# Reading a minibinder interface: mutations against a RidA family protein

The target is a RidA family protein from Actinomycetes: MTTHDVAGRELITLESTPATAPYSAAVALGDLVWTSGALPTQPDGSCPADFGDQVRAALTNLESQLNAAGADWSTVLKINGYVSDVERLPELNRVYEEVVNVHGKPARTTVEVSRFRGRVQVEFEAVAHRRSA

The starting design is a 77-residue minibinder: SILNENEVFSEESRRRALRYFRALAEQARRAPGLSERERALLRALERAIERIARAPEFTRELSDDAYDLAVALFGLV

The site is mostly loops, including target residues S16 to Y23, S36 to C47 and the positively charged stretch R117–G118–R119. Binder helix 2 meets the target around P18, A19 and P43, helix 3 runs past the arginines and G45, and the binder's tail reaches target L39. All structures and binding effects here are computed predictions, with nothing measured experimentally.

Each round mutates the best binder so far, called the reference.

## Round 1: D68E/L76F

Binder D68 lies against target R119, forming a salt bridge and a hydrogen bond to its backbone, while L76 grazes target L39. What happens when both side chains grow?

Result: The pair is predicted to diminish binding and is dropped. The variant has no reliable modelled placement, and this round cannot separate the two mutations.

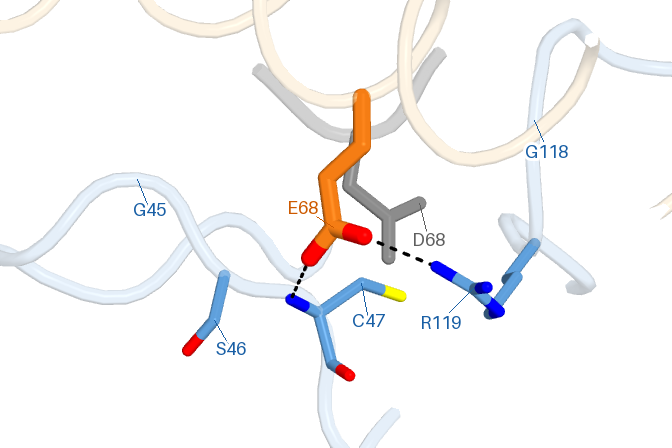
D68E near target C47 and R119, with the old side chain gray, the new one orange and target residues blue. These views use one predicted model apiece and draw its polar contacts as dashes; the description keeps to bonds found in a majority of the models.

## Round 2: A72E/L76H

Binder A72 rests on target G45, and L76 lightly brushes target L39. How do glutamate and histidine fare in their places?

Result: Together they are predicted to diminish binding, so the reference stays. The new contacts are uncertain, but a long, charged side chain may fit poorly where alanine meets the target backbone.

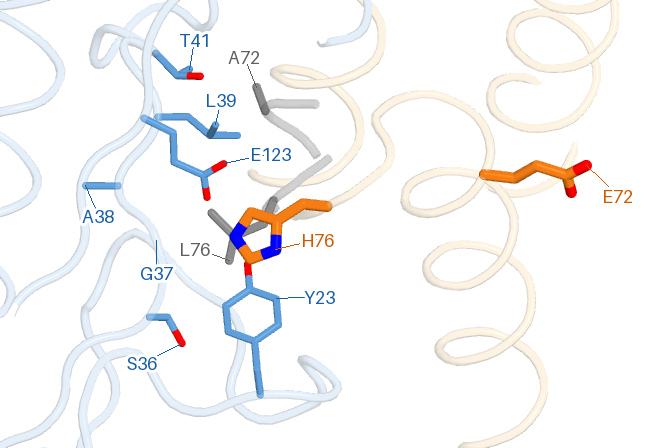
A72E/L76H with target Y23, L39, T41 and E123.

## Round 3: V77D

The binder's last residue, V77, sits against target L39 and F116. What does an acid do here?

Result: Predicted binding is about the same, and valine stays. D77 keeps target L39, loses F116 and approaches the like-charged E123. Added packing elsewhere, by binder R37 on target S16 and binder L69 on target G45, may compensate.

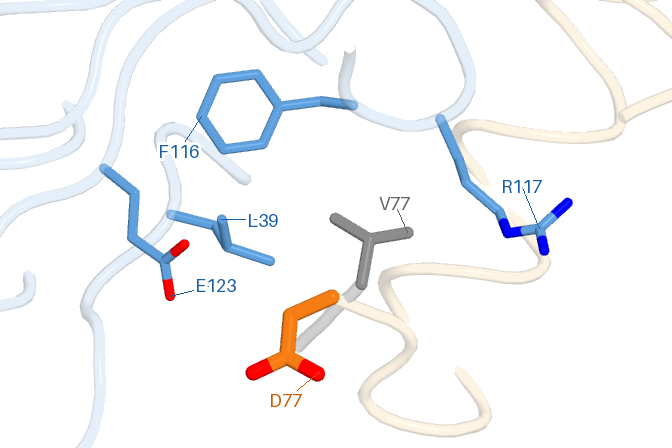
V77D with target L39, F116, R117 and E123.

## Round 4: E61D

Binder E61, in helix 3, only just reaches target R119. Does shortening it matter?

Result: The mutation is predicted to leave binding essentially unchanged and is not kept. Its placement is uncertain, though such a marginal contact probably offers little to lose.

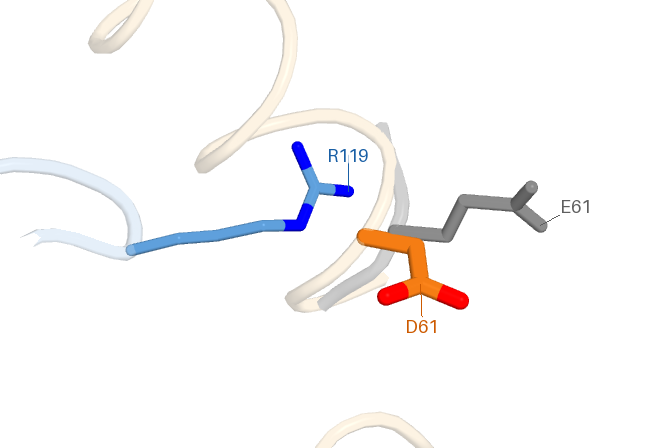
E61D with target R119.

## Round 5: G33I

G33, in a binder loop, skims target A19. What comes of adding a branched hydrophobic side chain?

Result: Little change in binding is predicted, so glycine remains. I33 also just skims A19, apparently too far out to bury useful surface.

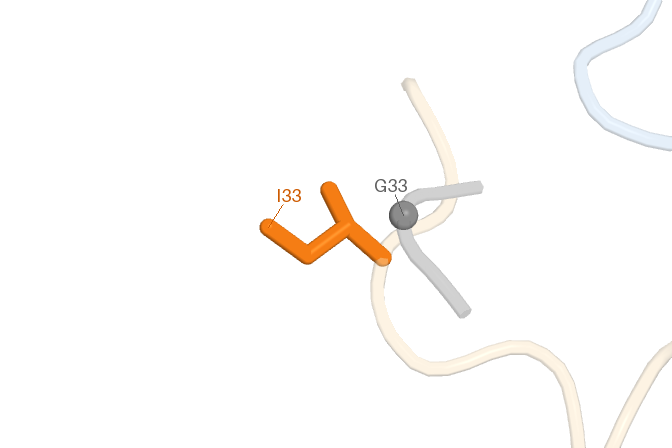
G33I, with no target residue near enough to draw.

## Round 6: D68N

Binder D68 engages both the charge and the backbone of target R119. Can a neutral residue of similar size stand in?

Result: Asparagine is predicted to diminish binding, and D68 stays. No dependable pose emerges, but losing the charge needed for the salt bridge is a likely cause.

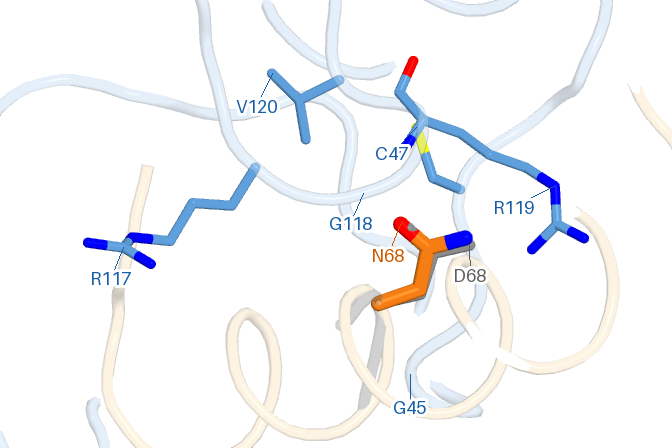
D68N laid onto the earlier design's pose, with target C47, G118 and R119.

## Round 7: R37T

From helix 2, binder R37 hydrogen-bonds to the backbones of target S16 and P43. What if it becomes a short threonine?

Result: Predicted binding holds roughly steady, and the reference is retained. T37 loses these bonds and merely brushes P43, suggesting that they contribute little overall.

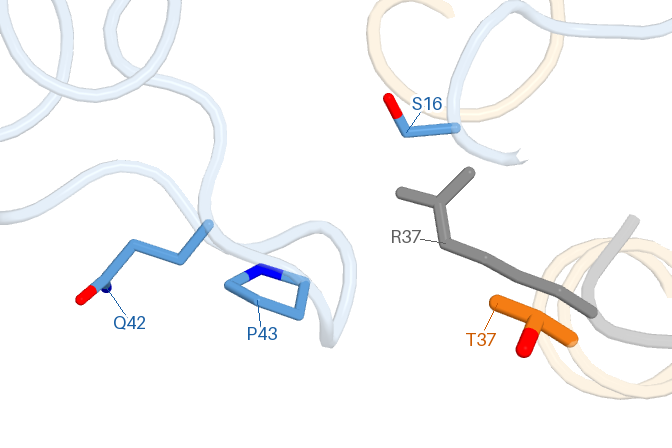
R37T with target S16, Q42 and P43.

## Round 8: L76H

Binder L76 has only glancing contact with target L39. What does histidine do without A72E alongside it?

Result: Alone, it has no appreciable predicted effect on binding and is set aside. Its contacts are unresolved, but the comparison points to A72E, alone or in combination, as the problem in round 2.

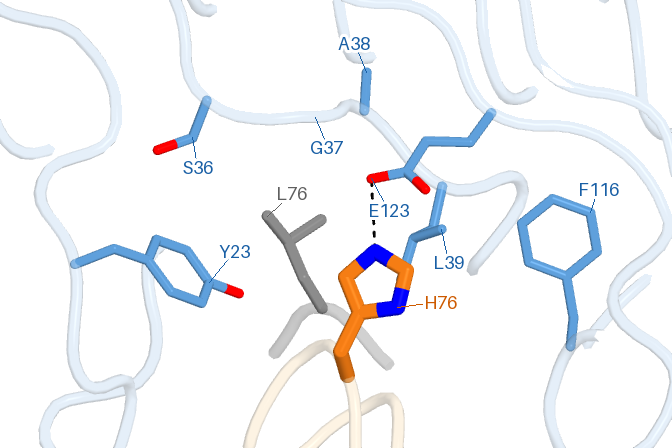
L76H with target Y23, L39, F116 and E123.

## Round 9: D64N

Binder D64, in helix 3, lies against target G118 and R119 without a salt bridge. How does removing its charge play out?

Result: D64N is predicted to boost binding and becomes the reference. N64 keeps the same packing, while binder E5 gains a salt bridge to target R119 and binder V77 meets target Y23. One possibility is that less crowding of negative charge lets E5 approach the arginine.

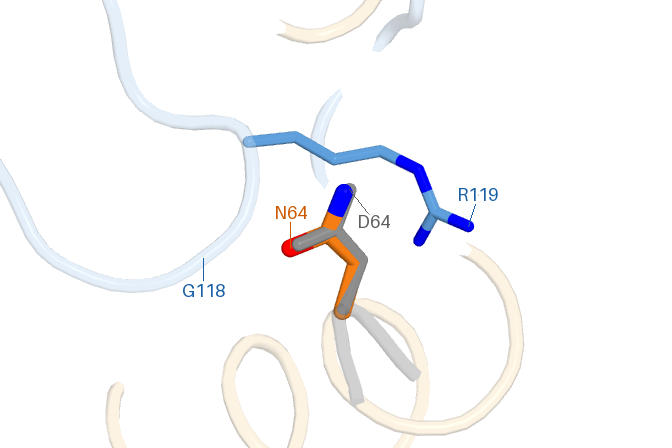
D64N with target G118 and R119.

## Round 10: L41N/D68S

Binder L41, in helix 2, grazes target D44 and G45, while D68 holds target R119. What follows when both become small, neutral and polar?

Result: This combination is predicted to diminish binding sharply and is discarded. There is no trustworthy pose to inspect. Losing the D68 charge fits round 6, although L41N may contribute.

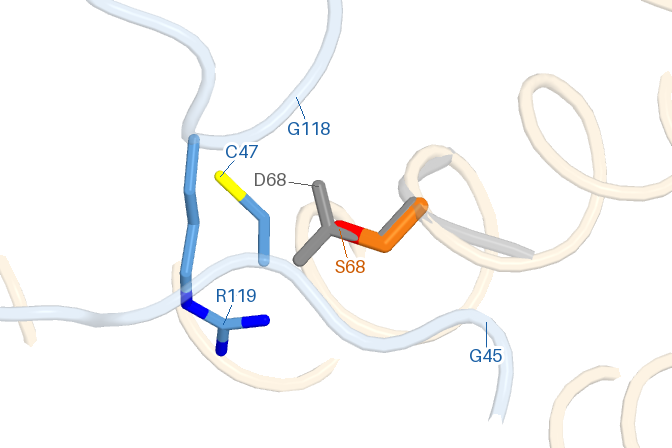
D68S laid onto the earlier design's pose, with target G45, C47, G118 and R119.

## Round 11: L69R

Binder L69, in helix 3, sits at the edge of target D44 and G45. How does arginine fare beside that acid?

Result: It is predicted to diminish binding greatly, so leucine stays. The variant cannot be placed with confidence, leaving the cause open. Arginine may be hard to accommodate against this loop, or may disturb the binder's own helix packing.

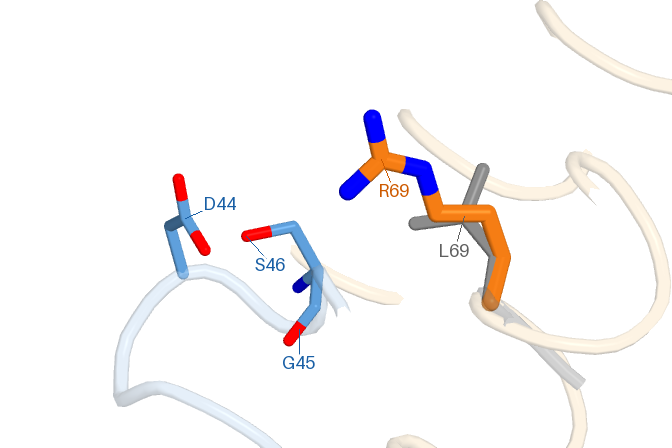
L69R with target D44, G45 and S46.

## Round 12: Y67E

Binder Y67, in helix 3, leans on target R117 and G118. What does trading its ring for a carboxylate do?

Result: The trade is predicted to boost binding and is carried forward. E67 preserves the packing and adds a salt bridge to R117, the likely source of the gain. Elsewhere, binder Y20 regains its starting hydrogen bond to target R117, binder R37 and L69 settle against target S16 and G45 respectively, and binder F74 leaves target T20.

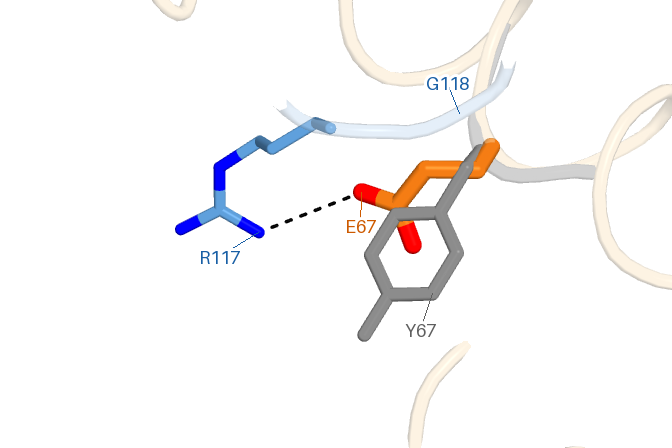
Y67E with target R117 and G118.

## Round 13: L3K

In the current reference, binder L3, in the N-terminal loop, rests against target R119. Does lysine make a difference?

Result: Binding is predicted to stay about level, and L3 is kept. K3 has no persistent target contact, which suggests that this packing is dispensable.

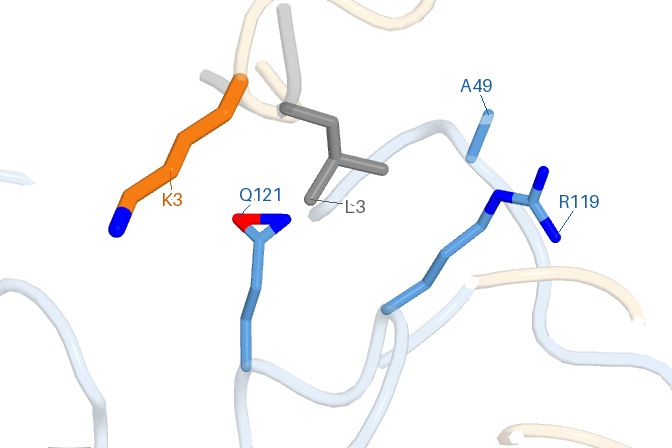
L3K with target A49, R119 and Q121.

## Round 14: L41I/L76W

Binder L41 scarcely reaches target D44 and G45, while L76 now lies against target R117. What happens with a differently branched side chain at 41 and a large ring at 76?

Result: Predicted to boost binding, the pair joins the reference. I41 sits more fully against target D44 and G45, W76 contacts target R117, and binder V77 gains target G37. Isoleucine may fit the loop better, and tryptophan offers arginine a broad aromatic face, but neither mutation is tested alone.

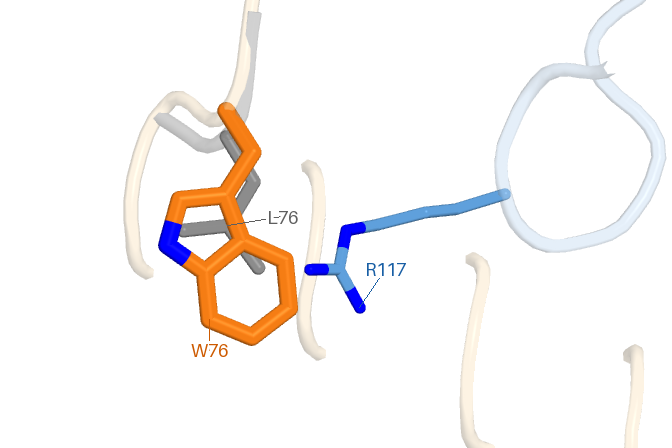
L76W with target R117.

## Round 15: D68E

Binder D68 now touches target C47 as well as bonding to the side chain and backbone of target R119. What does one extra methylene do by itself?

Result: The longer acid is predicted to diminish binding severely and is rejected. E68 keeps the salt bridge, but its packing shifts to target S46 and C47, and its hydrogen bond moves from the R119 backbone to that of C47. Alongside round 6, this suggests that both reach and charge matter.

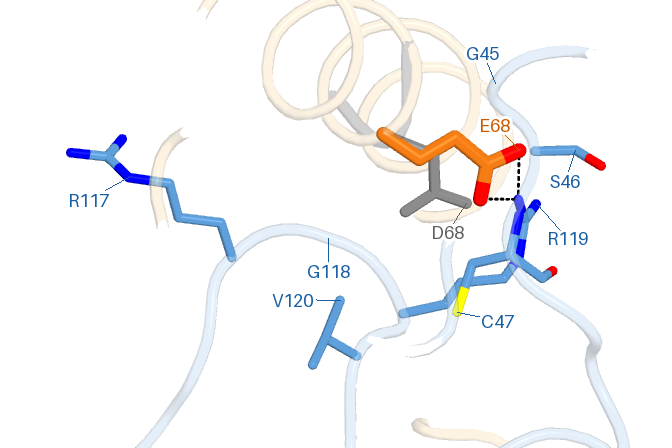
D68E with target S46, C47 and R119.

## Round 16: E67H/W76Q

Binder E67 and W76 both lie against target R117, with E67 supplying a salt bridge. How do histidine and glutamine compare?

Result: They are predicted to diminish binding steeply, and the reference stands. H67 retains only target G118, while Q76 turns to target L39. Binder R37, D68 and G75 lose contacts with target S16, C47 and Y23 respectively, although binder R37 and F74 gain packing on target P43 and T20. Withdrawal from R117 probably matters, but each mutation's share is unknown.

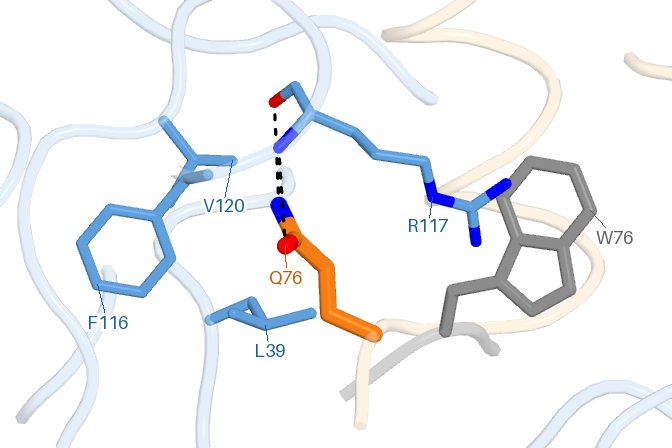
W76Q with target L39, F116, R117 and V120.

## Round 17: V77I

Binder V77 nestles against target Y23, G37 and L39. What does a slightly larger hydrophobic residue do?

Result: Isoleucine is predicted to boost binding and is adopted. I77 keeps those neighbours and also reaches target S36, probably filling the space more completely.

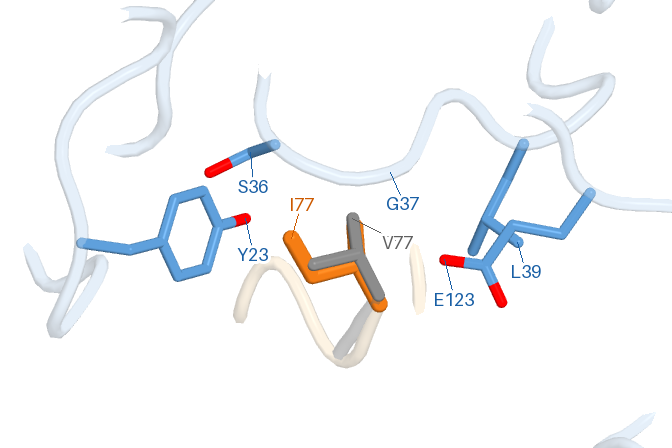
V77I with target Y23, S36, G37 and L39.

## What this target wants from a binder

The best design overall carries L41I/D64N/Y67E/L76W/V77I: SILNENEVFSEESRRRALRYFRALAEQARRAPGLSERERAILRALERAIERIARAPEFTRELSNDAEDLAVALFGWI

Together these mutations are predicted to boost binding greatly over the start, and the interface is modelled with confidence.

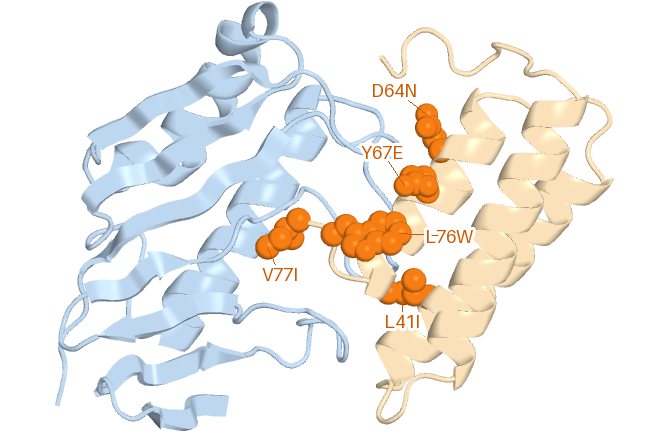
The final complex, with the target pale blue, the binder pale orange and side chains that differ from the start as orange spheres.

The predictions favor precisely placed acids facing the target's arginines. Binder position 68 prefers aspartate, which engages both the charge and the backbone of target R119, and position 67 does well with glutamate paired to target R117. More negative charge is not always better: at binder position 64, neutral asparagine outranks aspartate.

Around these, the predictions favor fitted hydrophobic packing: binder I77 against target Y23, S36, G37 and L39, and, as a pair, binder I41 on target D44 and G45 with binder W76 on target R117. The substitutions tried at binder positions 3, 33, 37 and 61 matter little.

They disfavor lengthening or neutralizing binder D68, and giving up the contacts of E67 and W76 with target R117 together. Long, charged binder side chains beside target G45 also look best avoided, clearly for arginine at 69 and more tentatively for glutamate at 72.